# Fitting a nanobody to a helical patch on 6-carboxy-5,6,7,8-tetrahydropterin synthase

How does a binder cover greasy side chains without stranding the charges beside them? This site on Macrococcus 6-carboxy-5,6,7,8-tetrahydropterin synthase mixes methionines and aromatic rings with glutamates and amides, which need new partners when they lose their water.

Target sequence: MNPLEHIQQPQQTSYYQKDILLNLSFTFTTTNRIFFPKGKHKDLFNHNYKFDLSIKSPVDTYGLAIDFYQIERDYNEKIAPQLNAPILNESLPEMNTTVENIAYFIWEQFENILDQTSTVQTLTLYETAHHSVSLNKDMMQ

Starting nanobody (VHH): QLQLVESGGGLVQAGGSMRLSCAASRNILNHILGWHRQAPGKQRELVAKIGLFTITYADSVKGRFTISRDNTKNTVYLQMNSLKVEDTAVYYCAARSLGSKEAYWGQGTQVTVSS

Computed backbone of the complex, before any changes:
Amino acid sequence: MNPLEHIQQPQQTSYYQKDILLNLSFTFTTTNRIFFPKGKHKDLFNHNYKFDLSIKSPVDTYGLAIDFYQIERDYNEKIAPQLNAPILNESLPEMNTTVENIAYFIWEQFENILDQTSTVQTLTLYETAHHSVSLNKDMMQ
Amino acid sequence: QLQLVESGGGLVQAGGSMRLSCAASRNILNHILGWHRQAPGKQRELVAKIGLFTITYADSVKGRFTISRDNTKNTVYLQMNSLKVEDTAVYYCAARSLGSKEAYWGQGTQVTVSS
Repeated sequence: MNPLEHIQQPQQTSYYQKDILLNLSFTFTTTNRIFFPKGKHKDLFNHNYKFDLSIKSPVDTYGLAIDFYQIERDYNEKIAPQLNAPILNESLPEMNTTVENIAYFIWEQFENILDQTSTVQTLTLYETAHHSVSLNKDMMQ
Repeated sequence: QLQLVESGGGLVQAGGSMRLSCAASRNILNHILGWHRQAPGKQRELVAKIGLFTITYADSVKGRFTISRDNTKNTVYLQMNSLKVEDTAVYYCAARSLGSKEAYWGQGTQVTVSS
């Protein structure tokens, strides 16, 4: 028996219409070679990355902002295959795949898939639990 | 602040090719660049855009048009091949920063495709 079967659509239709930040977290695992001056490099094997993302969205007349699950589906279809690849250097556009450049790449990807009403506000990409980089909208102006 | 000047438009026969250029007054490395077009009586529509990592095309031009950028010359290009009468429009260059939805626009260049 569904305990919510008696719940009906609310009669109230007046809600605050303000912007809100949606916060999402994502992980990906890949192997990555990072290059340094003087022909040096660092290799990360089957390395786990995490990033936190904040998106500013309007809240509509039904009390809804942009759908978390739609964002997650778009990520999984359009972005994740490039990040969650066996070798990051091969799946991403040709670049030095530093944590900084990966963060810029992720930012550009989300800006490309979000509609006109929603904007990326912050992105924090963790290379390790102790090392991360952050971008915010003001830096990206 | 950022000024964009399009060039390369004109009259071309259907099936022909044309290359548009857009010169920026300042460094464009950190911008997403694009070409839009507006046919008479229609709304302006995206044709192509290019960031540092990703290129996007409108479905109507995929396989026929190529966007590219030269960051050392602060210039973005649109190579248009296999032109159709439907491609007739004023073409506008646009640039925006990664953190803004607001774009700088050029004055536009007319492209006319005759049958």

All structures and binding effects here are computed; none is measured. Numbering is sequential along each chain and follows no antibody scheme. Substitutions are always in the binder, and each mutant is compared with the template, the best design so far.

## 1. p.Ser97Asp, p.Gly99Ser, p.Ser100Gly

Q: Would these CDR3 substitutions make the binder better?

A: Probably not; predicted binding is far worse. In the template, Ser97 rests against target Gln141, while Gly99 makes backbone hydrogen bonds with target Lys137, Met140 and Gln141. The mutant cannot be placed reliably, so the cause is unclear.

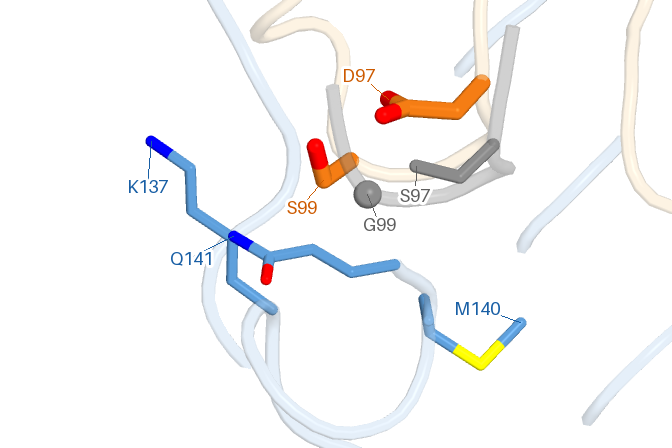
Substitutions p.Gly99Ser and p.Ser97Asp, with old side chains gray, new ones orange, and target Lys137, Met140 and Gln141 blue. The close-ups each come from a single predicted structure, whose polar contacts are dashed; only those that persist from model to model count as bonds in the text.

## 2. p.Asn30Phe, p.Ser100Thr

Q: Does this pair do anything to binding at all?

A: Yes, it strengthens predicted binding. In CDR1, Asn30 has no lasting contact, whereas Phe30 lies against target Met140 and Gln141. In CDR3, Thr100 meets target Gln141, which Ser100 only grazes. Both add nonpolar surface, plausibly helping to cover the target's tail, though neither is tested alone. This mutant becomes the template.

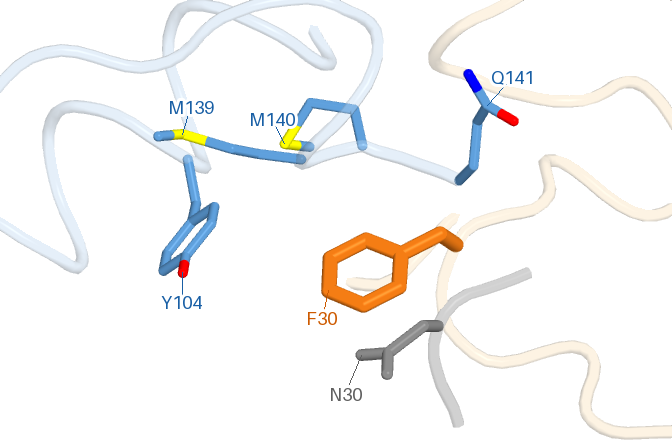
Substitution p.Asn30Phe with target Tyr104, Met139, Met140 and Gln141.

## 3. p.Phe30Asn, p.Ser97Tyr, p.Gly99Ser

Q: Would this mutant bind more weakly than the template, or more strongly?

A: More weakly, the prediction says. Asn30 gives up the ring's contacts with target Met140 and Gln141, although Tyr97 reaches the latter. Ser99 trades glycine's backbone hydrogen bond with target Met140 for packing there and on Lys137. The new contacts may not repay the lost ones.

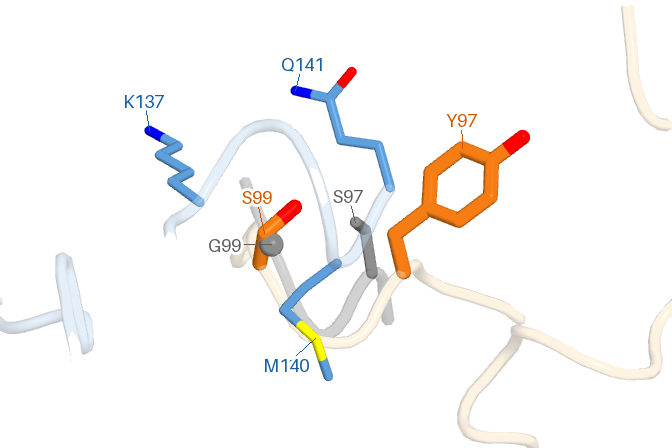
Substitutions p.Gly99Ser and p.Ser97Tyr with target Lys137, Met140 and Gln141.

## 4. p.Ile32Leu, p.Arg96Tyr, p.Thr100Ser

Q: What is their predicted effect on binding?

A: Negative, and strongly so. The template's Thr100 contacts target Gln141, but Ile32 only brushes target Asn112 and Arg96 has no steady partner. These latter binder residues might support loop shape, but without a dependable pose that is a guess.

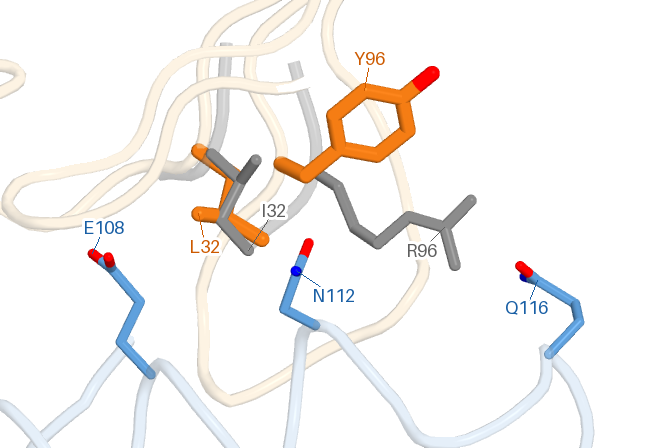
Substitutions p.Ile32Leu and p.Arg96Tyr with target Glu108, Asn112 and Gln116.

## 5. p.Phe53Ile, p.Ser97Thr, p.Gly99Thr

Q: True or false: this mutant binds less tightly than the template.

A: True; it is predicted to bind far less tightly. Phe53 in CDR2 nestles among target Met95, Tyr104, Phe105 and Glu108. Isoleucine lacks its flat face, and the branched threonines may restrict CDR3. No trustworthy pose emerges to test either idea.

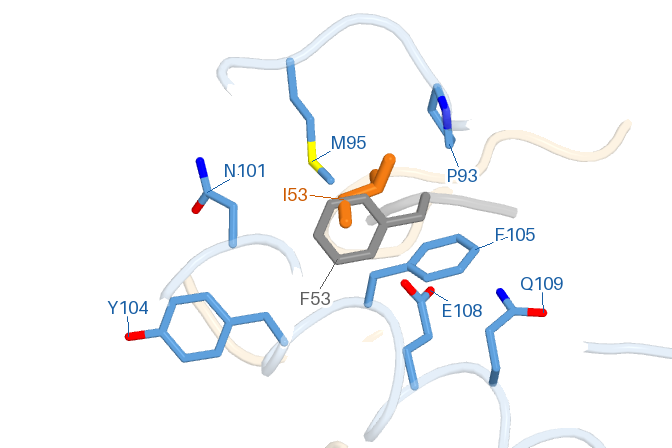
Substitution p.Phe53Ile with target Met95, Tyr104, Phe105 and Glu108.

## 6. p.Gly51Ser, p.Leu52Tyr, p.Gly99Val

Q: Would these substitutions improve the binder?

A: Probably not; it looks far worse in the model. The template's Leu52 and Gly99 make backbone hydrogen bonds with target Glu108 and Met140, respectively. Added bulk could disturb these close approaches, though the mutant's placement is uncertain.

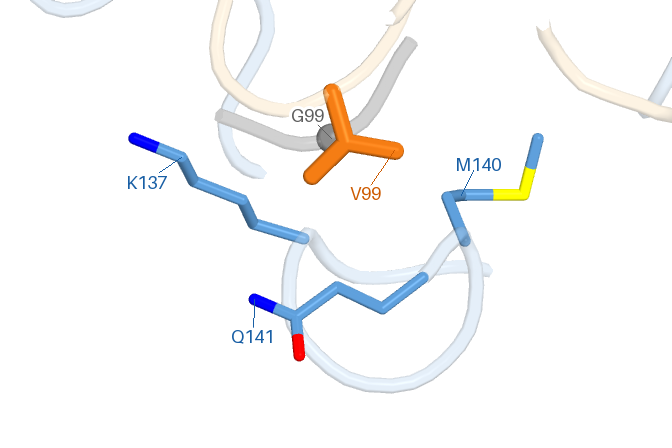
Substitution p.Gly99Val with target Lys137, Met140 and Gln141.

## 7. p.Lys49Leu, p.Phe53Tyr

Q: Do these CDR2 substitutions affect binding at all?

A: Yes, they greatly weaken predicted binding. Tyr53 keeps phenylalanine's contacts and adds target Pro93, while Leu49 loses only a faint touch on target Asn112. The contacts do not explain the drop; burying a hydroxyl or removing a positive charge near an acidic surface might.

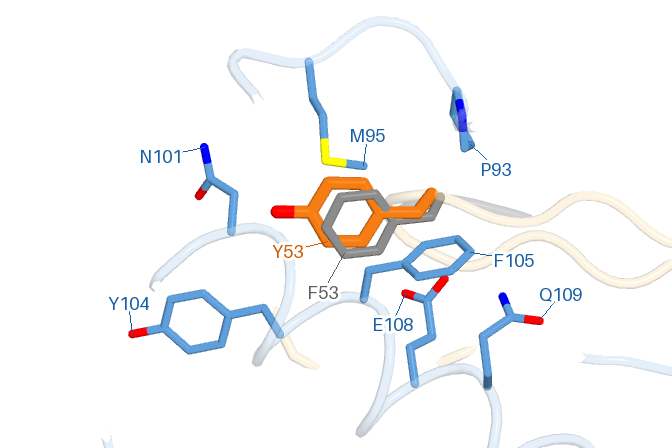
Substitution p.Phe53Tyr with target Pro93, Met95, Tyr104 and Phe105.

## 8. p.Thr54Ile, p.Thr56Glu, p.Gly99Ser

Q: Would this mutant's binding be weaker than the template's, or stronger?

A: Stronger, as modelled. Ile54 gives up threonine's hydrogen bond to target Gln109 but keeps the backbone bond to Glu108 and lies along target Glu108, Gln109 and Asn112. A nonpolar side chain may suit the carbon stems of these polar residues. Glu56 hydrogen-bonds to target Asn112, where Thr56 has no steady contact, and binder Ile32 and Lys49 now engage that amide too.

Ser99 again exchanges a backbone bond for packing against target Lys137 and Met140. Serine is therefore acceptable here, despite mutants 1 and 3, but no single substitution can claim the gain. All three enter the template.

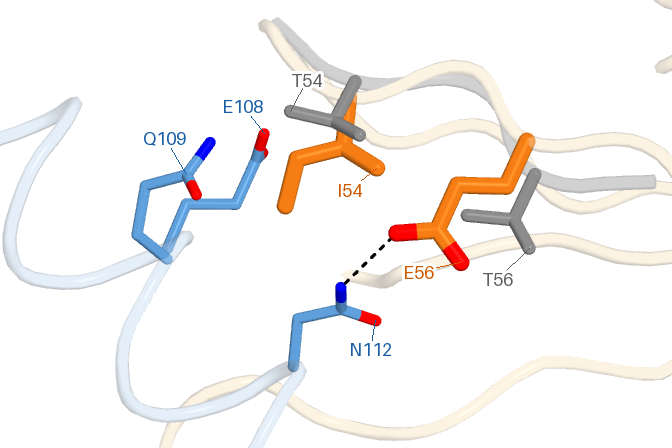
Substitutions p.Thr54Ile and p.Thr56Glu with target Glu108, Gln109 and Asn112.

## 9. p.Phe30Asn, p.Ser99Gly

Q: How do these reversions affect computed binding?

A: Negatively, by a wide margin. Gly99 recovers its backbone bond with target Met140, but Asn30 loses the packing against target Met140 and Gln141. Mutant 3 also loses Phe30 and suffers, with the opposite change at position 99, which suggests that the ring matters without isolating it.

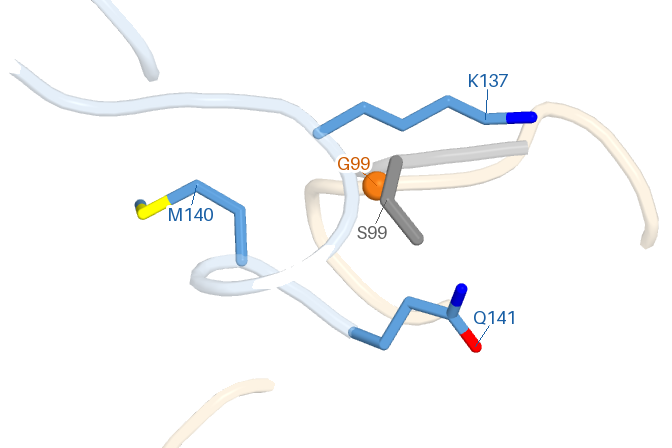
Substitution p.Ser99Gly with target Lys137, Met140 and Gln141.

## 10. p.Glu56Ser, p.Lys101Trp

Q: True or false: this pair loosens binding relative to the template.

A: True; predicted binding is much looser. Lys101 in CDR3 forms a salt bridge with target Glu111 and hydrogen-bonds to the target backbone at Glu111 and Leu114. Tryptophan lacks that charge, and Ser56 may be too short to reach target Asn112. The mutant's own pose is unresolved.

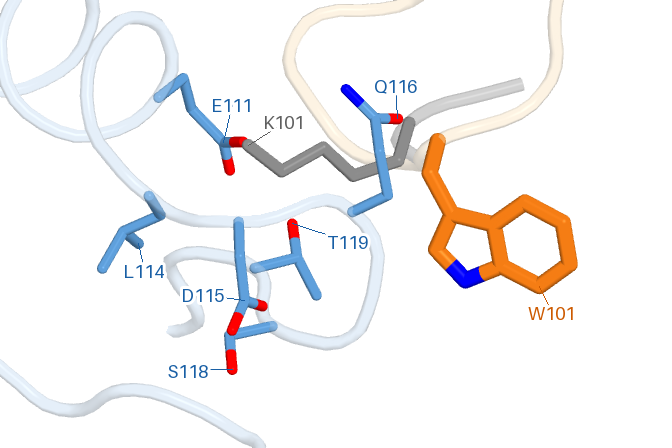
Substitution p.Lys101Trp with target Glu111, Leu114 and Thr119.

## 11. p.Phe53Trp, p.Ile54Trp, p.Ser99Asp

Q: Would this trio make a better binder?

A: Probably not; the prediction is far worse. Phe53 and Ile54 already sit against the target helix around Glu108, so adjacent tryptophans may crowd it. Asp99 adds charge where serine meets target Lys137 and Met140. With no reliable pose, blame stays unassigned.

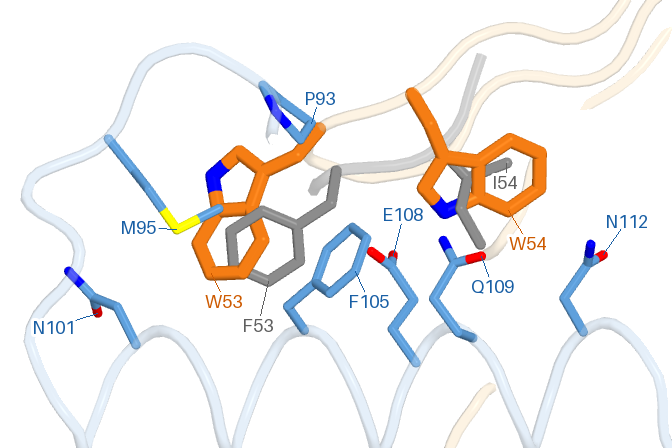
Substitutions p.Phe53Trp and p.Ile54Trp with target Met95, Phe105, Glu108 and Asn112.

## 12. p.Phe53Asp, p.Glu56Ser, p.Ser99Gln

Q: Does this combination change binding at all?

A: Yes, it sharply weakens modelled binding. Asp53 puts a carboxylate in place of a ring facing greasy target residues and Glu108, probably a poor match. The template's Glu56 bond and Ser99 packing are also at risk, but the new contacts cannot be established.

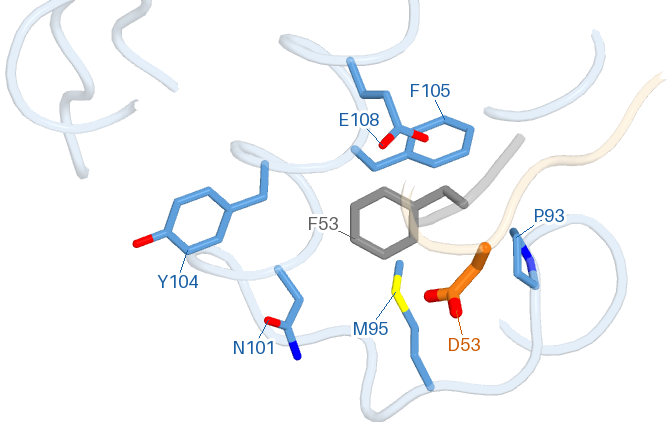
Substitution p.Phe53Asp, laid onto the template's pose, with target Met95, Tyr104, Phe105 and Glu108.

## 13. p.Ser99Tyr, p.Lys101Val

Q: Would this mutant hold the target more weakly or more strongly than the template?

A: Much more weakly, by prediction. Valine cannot reproduce lysine's salt bridge to target Glu111, and tyrosine may be too large for serine's place beside target Lys137 and Met140. Both are inferences, since no convincing pose appears.

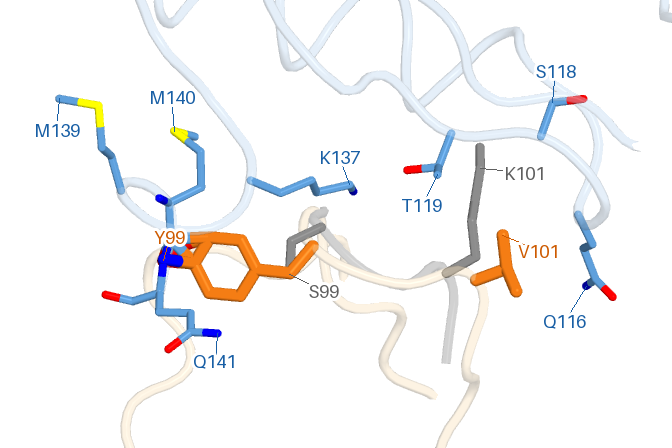
Substitutions p.Lys101Val and p.Ser99Tyr with target Gln116, Thr119, Lys137 and Met140.

## 14. p.Phe30Ile, p.Lys101Arg

Q: What is the expected effect on binding?

A: Negative, and heavily so. Arg101 keeps the salt bridge with target Glu111 and adds bonds to the target backbone at Asp115 and Ser118. Ile30 retains target Gln141 but loses Met140. Losing a ring against methionine may be costly, or arginine may fit poorly; extra hydrogen bonds guarantee nothing.

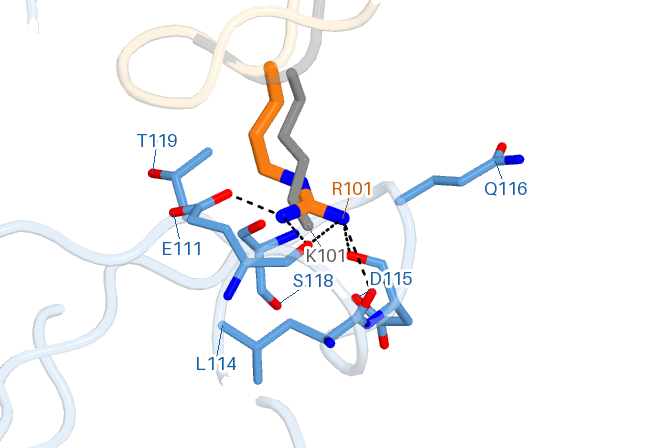
Substitution p.Lys101Arg with target Glu111, Leu114, Asp115 and Ser118.

## 15. p.Gly51Asn, p.Leu52Asn

Q: True or false: this mutant binds less tightly than the template does.

A: True; computed binding is far weaker. In the template, Gly51 skims target Glu108 and Leu52 makes a backbone hydrogen bond with it. Asparagine offers the same backbone groups, so altered loop shape is a possible cause, though the pose is too uncertain to tell.

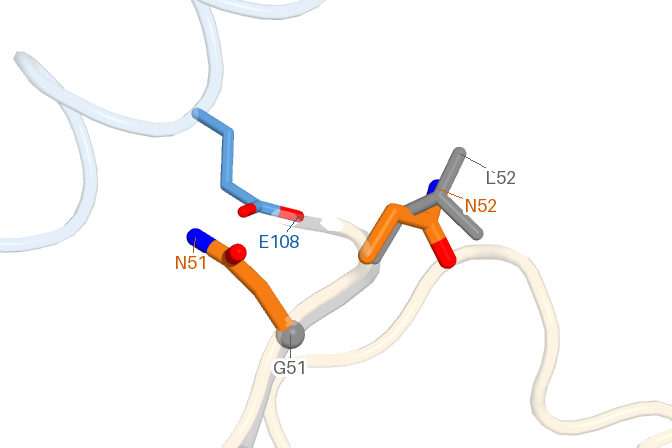
Substitutions p.Gly51Asn and p.Leu52Asn, laid onto the template's pose, with target Glu108.

## 16. p.Phe30Thr, p.Leu98Lys, p.Ser99Tyr

Q: Would the binder be better with these substitutions?

A: Probably not; it is predicted to be much worse. Leu98 lies against target Glu108 and Glu111, with a backbone bond to target Trp107. Lysine might pair with those acids but could sacrifice close packing. The mutant also loses Phe30, enlarges Ser99 and lacks a credible pose, leaving the causes entangled.

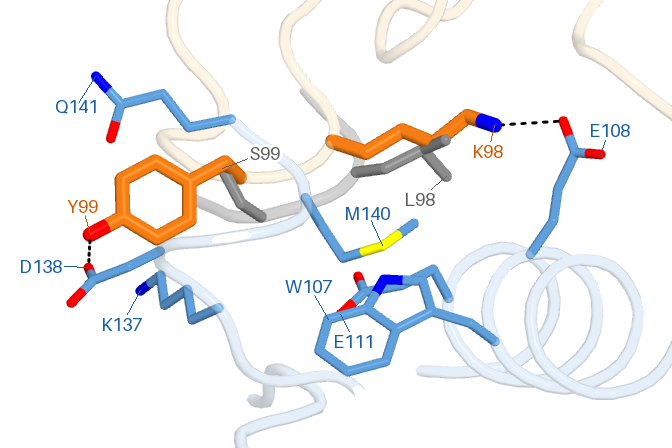
Substitutions p.Ser99Tyr and p.Leu98Lys with target Trp107, Glu108, Glu111 and Met140.

## 17. p.Ile32Ser, p.Phe53Val, p.Ile54Ser

Q: Do these smaller side chains do anything to binding?

A: Yes, predicted binding falls steeply. Val53 still touches target Met95, Tyr104 and Phe105 but loses Pro93 and Glu108. Ser54 hydrogen-bonds to target Glu108 without isoleucine's packing. Binder residues 32, 49, 54 and 56 all let go of target Asn112, suggesting that nonpolar packing helps position the neighboring hydrogen bonds.

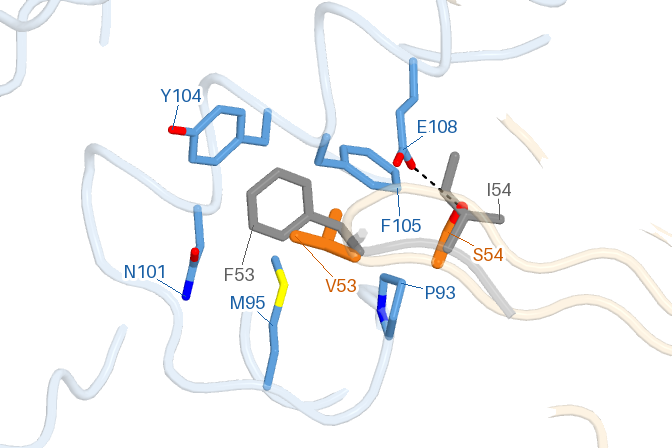
Substitutions p.Phe53Val and p.Ile54Ser, with the template laid onto the new pose, beside target Met95, Tyr104, Phe105 and Glu108.

## What this target wants from a binder

Mutant 8 is the best design overall and is predicted to bind far better than the start, with a confidently modelled interface. It carries p.Asn30Phe, p.Thr54Ile, p.Thr56Glu, p.Gly99Ser and p.Ser100Thr.

Final sequence: QLQLVESGGGLVQAGGSMRLSCAASRNILFHILGWHRQAPGKQRELVAKIGLFIIEYADSVKGRFTISRDNTKNTVYLQMNSLKVEDTAVYYCAARSLSTKEAYWGQGTQVTVSS

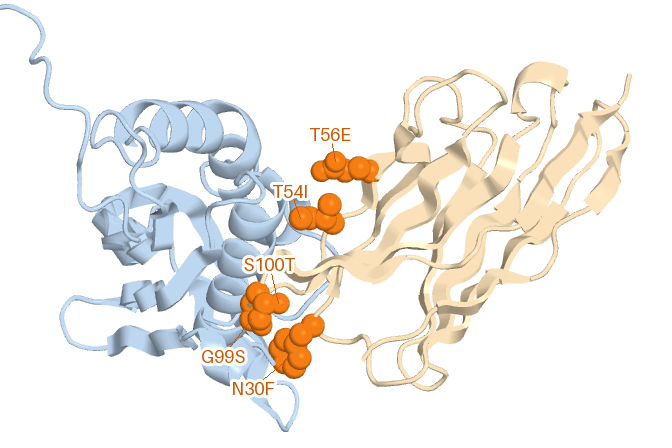
The final complex, with the target pale blue, the binder pale orange and side chains that differ from the start as orange spheres.

The predictions favor phenylalanine at binder position 53, against target Pro93, Met95, Tyr104 and Phe105, and at position 30, against target Met140 and Gln141. They favor aliphatic binder residues along the target helix: Ile32, Ile54 and Leu98. The polar groups there find partners too: target Glu108 in the CDR2 backbone, target Asn112 in binder Lys49 and Glu56, and target Glu111 in binder Arg96 and Lys101. Binder position 99 fares best when small, with serine in the final design.

The predictions disfavor mutants that replace either phenylalanine, alter Gly51 and Leu52, put bulk at position 99 or exchange Lys101, even for arginine. Because every mutant combines substitutions, each preference at a single position remains an inference.